# Designing a nanobody against a family 2 glycosyl transferase

The target is a family 2 glycosyl transferase from Pseudomonadota.

Target sequence: MISGSLVLFHNDPSIFGQAITSFLEGCDGVLYIVDNSEYQSHHELFENSRVKYTFLGCNIGFGAAHNYAIHRLFPISDIHLILNPDVRFKPDVLPFLSKKMEAELDIGAMMPKVLYPNGELQYLCKLLPSPATLFFRRFIPISYFQNIINRRYELHALSEEHSAEIPSISGCFMLARTSIALKIGGFDTRYFMYMEDVDLVRRIGDHARILYEPYVFVEHGYAKGSYKNRALLIIHLKSAIKYFNKWGWFYDPIRILRNKKVIRLMHKL

The binder is a nanobody, numbered sequentially along its chain.

Starting sequence: EVQLVESGGGLVQTGDSLRLSCAASGSISSIDIMAWFRQAPGKQRELVARVTSDGFTFYADFAKVRFTISRDTAKQTVYLQMSSLRPEDTAVYYCAVLYRSKPYWGQGTQVTVSS

Predicted structure:
Amino acid sequence: MISGSLVLFHNDPSIFGQAITSFLEGCDGVLYIVDNSEYQSHHELFENSRVKYTFLGCNIGFGAAHNYAIHRLFPISDIHLILNPDVRFKPDVLPFLSKKMEAELDIGAMMPKVLYPNGELQYLCKLLPSPATLFFRRFIPISYFQNIINRRYELHALSEEHSAEIPSISGCFMLARTSIALKIGGFDTRYFMYMEDVDLVRRIGDHARILYEPYVFVEHGYAKGSYKNRALLIIHLKSAIKYFNKWGWFYDPIRILRNKKVIRLMHKL
Amino acid sequence: EVQLVESGGGLVQTGDSLRLSCAASGSISSIDIMAWFRQAPGKQRELVARVTSDGFTFYADFAKVRFTISRDTAKQTVYLQMSSLRPEDTAVYYCAVLYRSKPYWGQGTQVTVSS
């Protein structure tokens, strides 16, 4: 049984309606919609028998909202989809991915190829971050070196023709094994926003493989306009600090091991 | 296969405490998740509490203050300590485990709270 969770925060119903439709057409499972908005969202698909809509009336954060669904999954779900409201995909995507997870029990999380609406690849498979990766990208004034760091961090050399085990995938579309997500306690809610998916995937990786599957794709929308909110930048910085306080600023052997593994794979190509 | 045996149910008065226990047996190595559910007459089965092998707990909102889940990994046993019982806690309480991604259920134990 596949389940899904989708978190709303002031999203356009025409956009998140496509995500709901993609899920409902892609499997026979239940989609939990957790609405973090201040005012109730509306859509005719909330009345669908396989949709469980919950209005929270306040923003409790991305991870906490998905945890609302995740902690309620036992015993009804084997595989759980973490889904952004601005993703859409064809009906064959979820069956293809879930069949692989059902056949290979050592897969803990999986992400397909993610495309922009114009068909270009989004580079959402990443190395585990270091303070240098996050800090230098922000303060390097020379775009040549910034581009080299970004291409390596964002795994630009990753094959589009072969599955790969990778250290980090995006929460925009992530299949997770329910038993592992529950075993590790779901998202760490100390992250209000940002880094929570990086932390979750890292912890799943302690128990199972994290797989990129390029044979199918999903479409993920463009960011809604630039938001230049300095408060959100501060929230991102605070979350990064919490992440490195948890995992280590200077000595992180798991990061080194997992990043080297995928870098060697890419170098061989 | 996993077999589950619940015990500790019964009839009590409002404000009383009960401790439910559930022993898991069979050819099993390690159980990742153990949980308690309940089903009141005419209602759907609902999660009460869950505990993982990594020590993470989760409680339904009605259980957060009054109930405590714990496990003994060596005995493969899960406990539910219920305090300040109310008539609305009257239900059949089911033990559940998730073993190798498959759920297993106990037969249930009746808890009845009189006013």
């Amino acid at each position: 049984m596949i389940s899904g969770s989708l978190v709303l925060f002031h999203n356009d119903p025409s956009i998140f309606g496509q995500a709901i439709t993609s899920f409902l057409e892609g499997c026979d499972g239940v989609l939990y919609i957790v609405d973090n908005s201040e005012y109730q969202s509306h859509h005719e698909l909330f009345e669908n028998s396989r949709v469980k809509y919950t209005f929270l009336g306040c923003n409790i954060g991305f991870g906490a909202a998905h945890n609302y669904a995740i902690h309620r999954l036992f015993p009804i779900s084997d595989i759980h989809l973490i889904l952004n409201p601005d993703v859409r995909f064809k009906p064959d995507v979820l069956p293809f991915l879930s069949k692989k997870m059902e056949a290979e029990l050592d897969i803990g999380a999986m992400m397909p190829k993610v495309l922009y609406p114009n068909g270009e690849l989004q580079y959402l498979c990443k190395l585990l971050p270091s303070p240098a990766t996050l800090f230098f990208r922000r303060f390097i004034p020379i775009s040549y070196f910034q581009n080299i760091i970004n291409r390596r961090y964002e795994l630009h050399a990753l094959s589009e023709e072969h599955s790969a085990e990778i250290p980090s995938i995006s929460g925009c579309f992530m299949l997770a094994r329910t038993s592992i997500a529950l075993k590790i306690g779901g998202f760490d809610t100390r992250y209000f926003m940002y880094m929570e998916d990086v932390d979750l995937v890292r912890r799943i990786g302690d128990h199972a493989r994290i797989l990129y599957e390029p044979y199918v794709f999903v479409e993920h929308g463009y960011a809604k306009g630039s938001y230049k909110n300095r408060a959100l930048l501060i929230i991102h910085l605070k979350s990064a600090i919490k992440y490195f306080n948890k995992w280590g600023w200077f000595y992180d052997p798991i990061r080194i091991l997992r990043n080297k593994k995928v870098i060697r794979l890419m170098h061989k190509l | 296969e996993v077999q589950l045996v619940e015990s500790g149910g019964g009839l009590v008065q409002t404000g009383d405490s009960l401790r439910l226990s559930c022993a898991a047996s069979g050819s099993i190595s390690s159980i990742d998740i153990m949980a308690w559910f309940r089903q009141a007459p005419g209602k759907q089965r609902e999660l009460v509490a869950r505990v993982t092998s990594d020590g993470f707990t989760f409680y339904a909102d009605f259980a957060k203050v009054r109930f405590t889940i714990s496990r003994d990994t060596a005995k493969q046993t899960v406990y539910l300590q219920m305090s300040s019982l109310r008539p609305e806690d009257t239900a059949v309480y089911y033990c559940a485990v998730l073993y190798r991604s498959k759920p297993y259920w106990g037969q249930g134990t009746q808890v009845t709270v009189s006013s």

The site on the target comprises helical residues His71, Arg72, Ser179, Leu182, Lys183, Ile184 and His207, and loop residues Phe74, Pro75 and Gly185. All structures and binding outcomes here come from modelling, not measurement. Each design makes one binder mutation in the parent, the best design so far.

## Ser101→Lys

Problem: Does Ser101→Lys bring stronger predicted binding than the parent's?

Solution: No, predicted binding weakens. This CDR3 serine only grazes the target's Asp78 and Ser179. Lysine yields no reliable pose, so contacts cannot explain the loss. Serine stays.

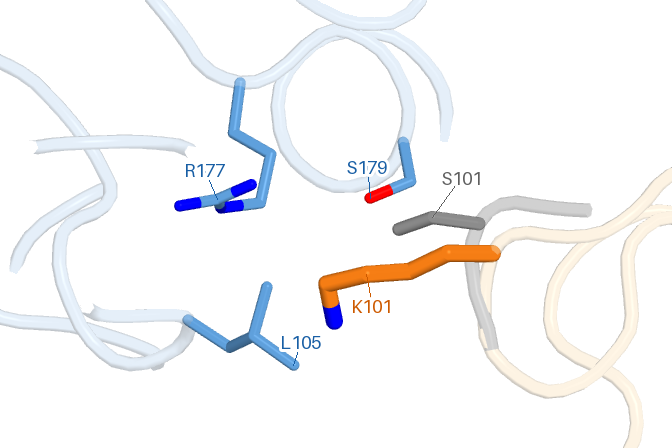
Ser101→Lys near target Leu105, Arg177 and Ser179, with the old side chain gray, the new one orange and target residues blue. Throughout, dashed lines are the polar contacts of just the one model drawn; a bond that most other predictions lack is treated as absent in the text.

## Arg50→Tyr

Problem: Will Arg50→Tyr let the binder engage the target more strongly?

Solution: Yes, the model predicts so. In CDR2, arginine packs against and hydrogen-bonds to target His71. Tyrosine loses the bond to its backbone but keeps the other contacts and reaches target Leu182, while binder Phe56 trades target Ile184 for His71. A neutral ring may suit this partly hydrophobic patch. Tyr50 is carried forward.

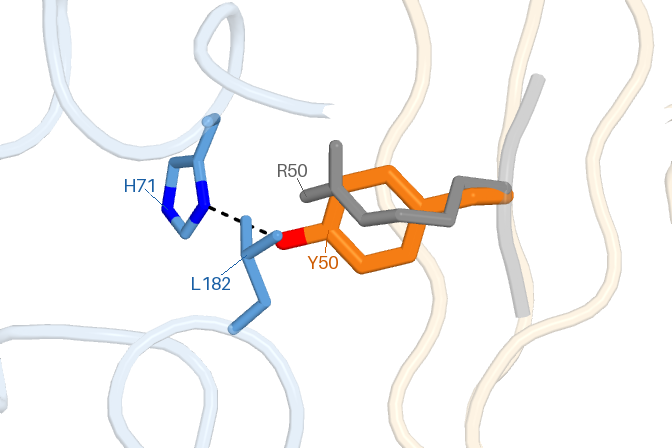
Arg50→Tyr with target His71 and Leu182.

## Pro103→Thr

Problem: Is the Pro103→Thr variant predicted to bind more tightly or more loosely than the parent?

Solution: More tightly. The CDR3 proline rests on target Pro75, whereas threonine only brushes Phe74 and Pro75. Binder Ile33 gains target Phe74, and binder Phe58 gains Arg72. Tyr50 shifts its hydrogen bond to the His71 backbone and leaves Leu182, and binder Ser101 loses a bond to Ser179. Removing the rigid proline may let the interface resettle. Thr103 is kept.

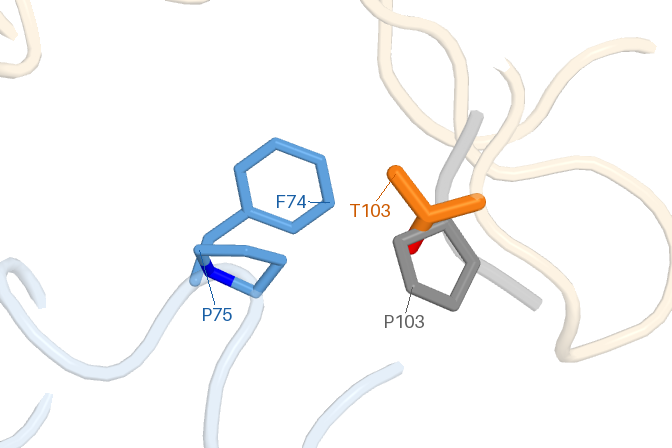
Pro103→Thr with target Phe74 and Pro75.

## Leu98→Asn

Problem: Does Leu98→Asn strengthen predicted binding?

Solution: No, it about matches the parent's. The CDR3 leucine contacts target Phe74 and Ser179. Asparagine keeps only Phe74, but binder Ser101 regains its hydrogen bond to Ser179, perhaps compensating. Leucine stays.

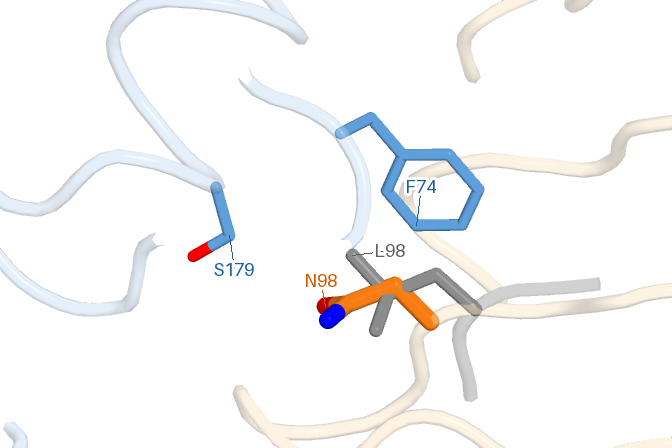
Leu98→Asn with target Phe74 and Ser179.

## Asp54→Leu

Problem: Will Asp54→Leu give a firmer hold on the target?

Solution: Yes, a firmer hold is predicted. The CDR2 aspartate lies against target Lys183 without forming a salt bridge. Leucine keeps that contact and adds Ile184, probably pairing well with isoleucine and the hydrocarbon stem of lysine. Leu54 joins the parent.

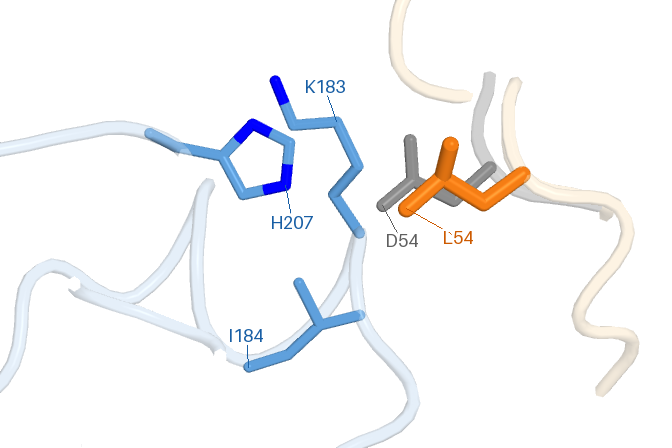
Asp54→Leu with target Lys183, Ile184 and His207.

## Thr52→Tyr

Problem: Should the Thr52→Tyr variant bind more tightly or more loosely?

Solution: Far more loosely, by prediction. This CDR2 threonine sits against target Lys183 and hydrogen-bonds to its backbone. Tyrosine gives no dependable pose; its hydroxyl, at the end of a large ring, probably cannot make the same bond. Threonine stays.

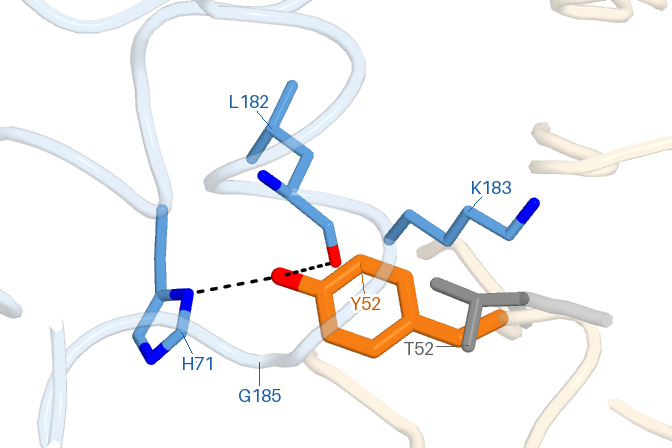
Thr52→Tyr with target His71, Leu182, Lys183 and Gly185.

## Thr52→Trp

Problem: Does Thr52→Trp improve predicted binding?

Solution: No, it weakens greatly. Tryptophan also leaves the pose uncertain. It is bulkier still and lacks the hydroxyl that likely ties threonine to the target's Lys183 backbone. The parent is unchanged.

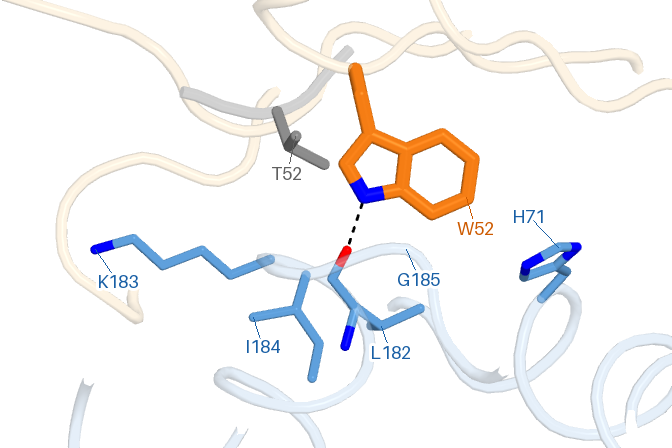
Thr52→Trp with target His71, Leu182, Lys183, Ile184 and Gly185.

## Ser53→Trp

Problem: Will Ser53→Trp make the binder engage more strongly?

Solution: No, much less strongly in the model. The CDR2 serine just skims target Lys183, and tryptophan finds no lasting contact, although binder Tyr50 gains a hydrogen bond to His71. The contacts do not explain so large a loss. Serine stays.

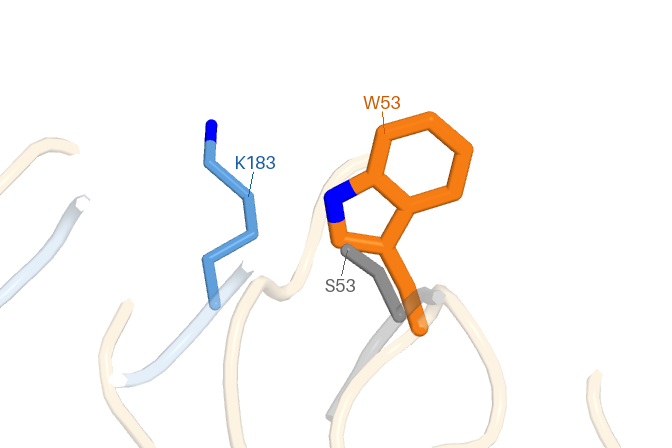
Ser53→Trp with target Lys183.

## Phe56→Asp

Problem: Is predicted binding tighter or looser with Phe56→Asp?

Solution: Far looser. The CDR2 ring covers target His71 and Gly185, while aspartate hardly reaches Ile184 and Gly185. Binder Ile33 loses Phe74 and binder Leu54 loses Lys183, though Tyr50 gains a bond to His71. A short, charged side chain apparently cannot replace the ring's broad surface. Phenylalanine stays.

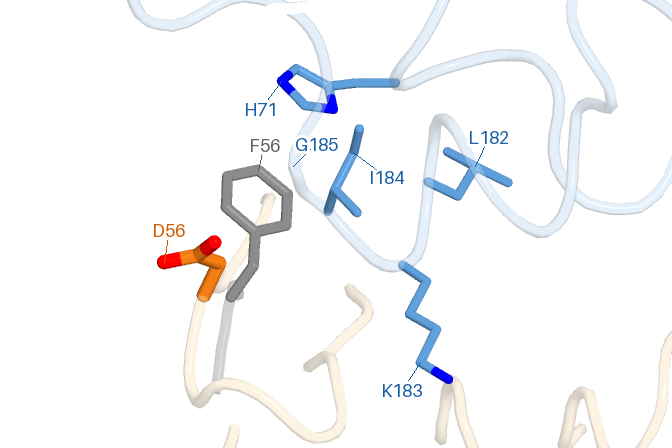
Phe56→Asp with target His71, Leu182, Lys183, Ile184 and Gly185.

## Thr52→Ile

Problem: Does Thr52→Ile lead to stronger predicted binding?

Solution: No, much weaker. Isoleucine branches like threonine but is larger and has no hydroxyl, and no reliable pose emerges. As with the aromatics, extra bulk, loss of the bond to target Lys183, or both may be responsible. Threonine stays.

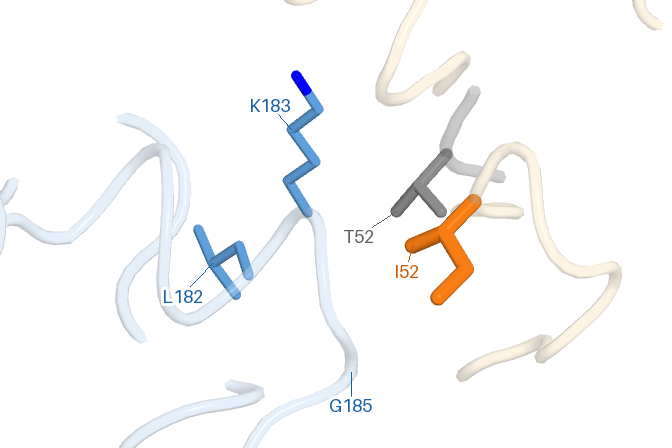
Thr52→Ile with target Leu182, Lys183 and Gly185.

## Tyr50→Lys

Problem: Will Tyr50→Lys let the binder grip more strongly?

Solution: No, the predicted grip is far weaker. Lysine keeps tyrosine's hydrogen bond to the target's His71 backbone and even packs against that residue. However, binder Phe56 moves from His71 to Ile184, and binder Trp105 loses Pro75. Since tyrosine also outperforms arginine, a neutral ring seems to suit this position better than a flexible cation. Tyrosine stays.

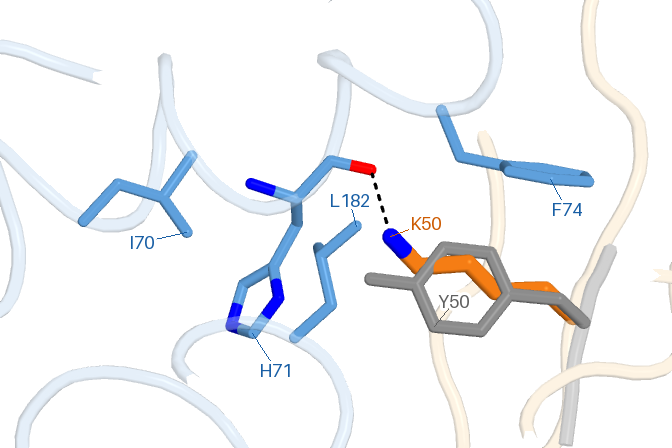
Tyr50→Lys with target Ile70, His71, Phe74 and Leu182.

## Ala35→Ile

Problem: Does the model have Ala35→Ile binding more tightly or more loosely?

Solution: Much more loosely. The CDR1 alanine nestles against target Phe74; isoleucine merely grazes Ile76. Binder Ile33, Phe37 and Phe58 lose Phe74, Pro75 and Arg72 respectively, while binder Arg45 and Trp105 pick up Phe74 and Tyr50 gains a bond to His71. The added bulk probably displaces the target's ring. Alanine stays.

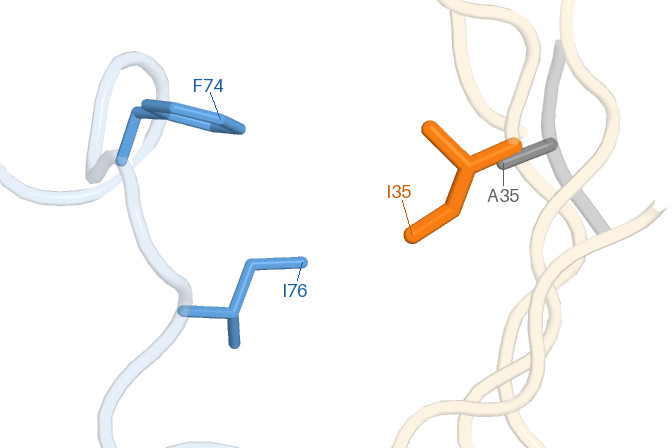
Ala35→Ile with target Phe74 and Ile76.

## Asp32→Gly

Problem: Does Asp32→Gly bring stronger predicted binding?

Solution: No, it weakens. The CDR1 aspartate packs against target Lys183 and forms a salt bridge with it. Glycine makes no persistent contact, so the lost charge pair is the likely cost. Aspartate stays.

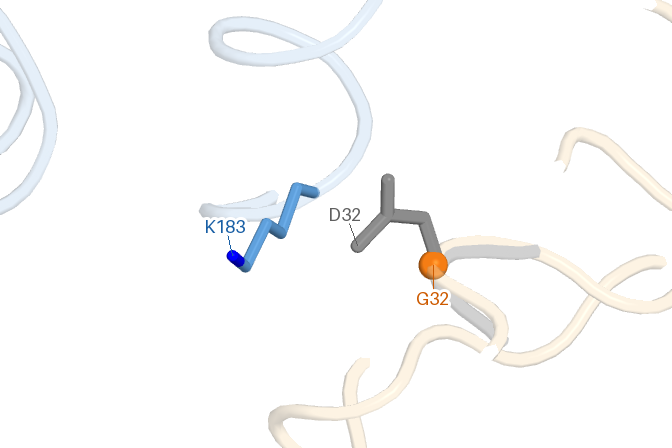
Asp32→Gly with target Lys183.

## Leu54→Phe

Problem: Will Leu54→Phe engage the target more strongly?

Solution: No, less strongly, according to the prediction. Phenylalanine keeps leucine's contacts with target Lys183 and Ile184 and adds His207, so contacts alone do not explain the result. Leucine may simply fit better than either a rigid ring or aspartate, and it stays.

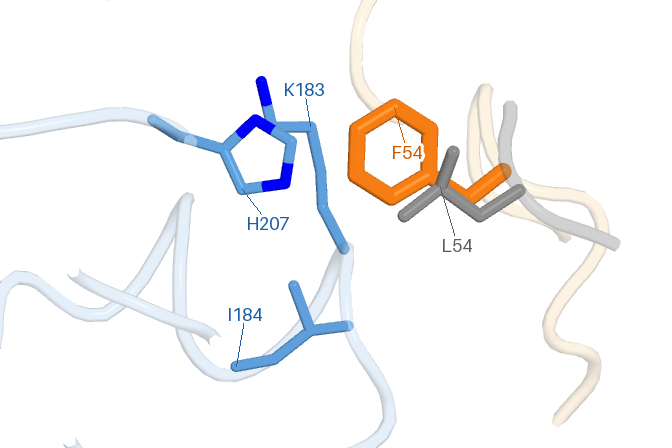
Leu54→Phe with target Lys183, Ile184 and His207.

## Ala96→Leu

Problem: Is the Ala96→Leu variant expected to bind more tightly or more loosely?

Solution: More loosely. The CDR3 alanine contacts target Phe74, and leucine adds Pro75. Binder Tyr50 gains a bond to His71, but binder Phe58 loses Arg72 and Thr103 slips off Phe74. The larger side chain may crowd its neighbours. Alanine stays.

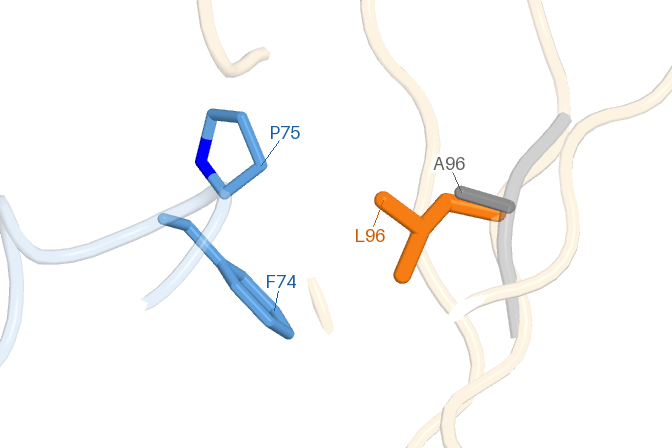
Ala96→Leu with target Phe74 and Pro75.

## The final design

The best design combines Arg50→Tyr, Pro103→Thr and Asp54→Leu, and is predicted to bind far better than the starting nanobody. In its confidently modelled interface, Thr103 rests on target Phe74 and Pro75, and framework Asp61 forms a salt bridge with target Arg72.

Final sequence: EVQLVESGGGLVQTGDSLRLSCAASGSISSIDIMAWFRQAPGKQRELVAYVTSLGFTFYADFAKVRFTISRDTAKQTVYLQMSSLRPEDTAVYYCAVLYRSKTYWGQGTQVTVSS

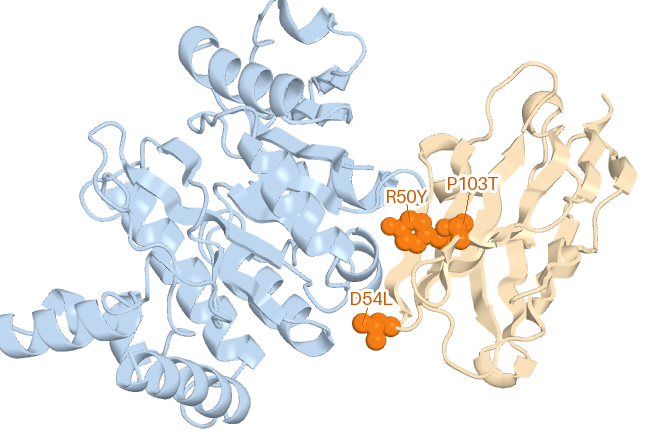
The final complex, with the target pale blue, the binder pale orange and side chains that differ from the start as orange spheres.

## What this target wants from a binder

Around target Phe74 and Pro75, the predictions favor a largely hydrophobic cradle of binder Ile33, Phe37, Leu98 and Trp105, with small alanines at 35 and 96. Threonine is preferred to proline at 103, and 98 tolerates asparagine.

At target Lys183, they favor binder Asp32 for the salt bridge, Thr52 for the backbone hydrogen bond, and a medium-sized hydrophobe, Leu54, that also reaches Ile184. Around target His71, they favor the binder aromatics Tyr50, Phe56 and Phe58.

They disfavor added bulk at binder positions 35, 52, 53 and 96, lysine at 50 or 101, aspartate at 56, glycine at 32, and enlarging Leu54 to phenylalanine.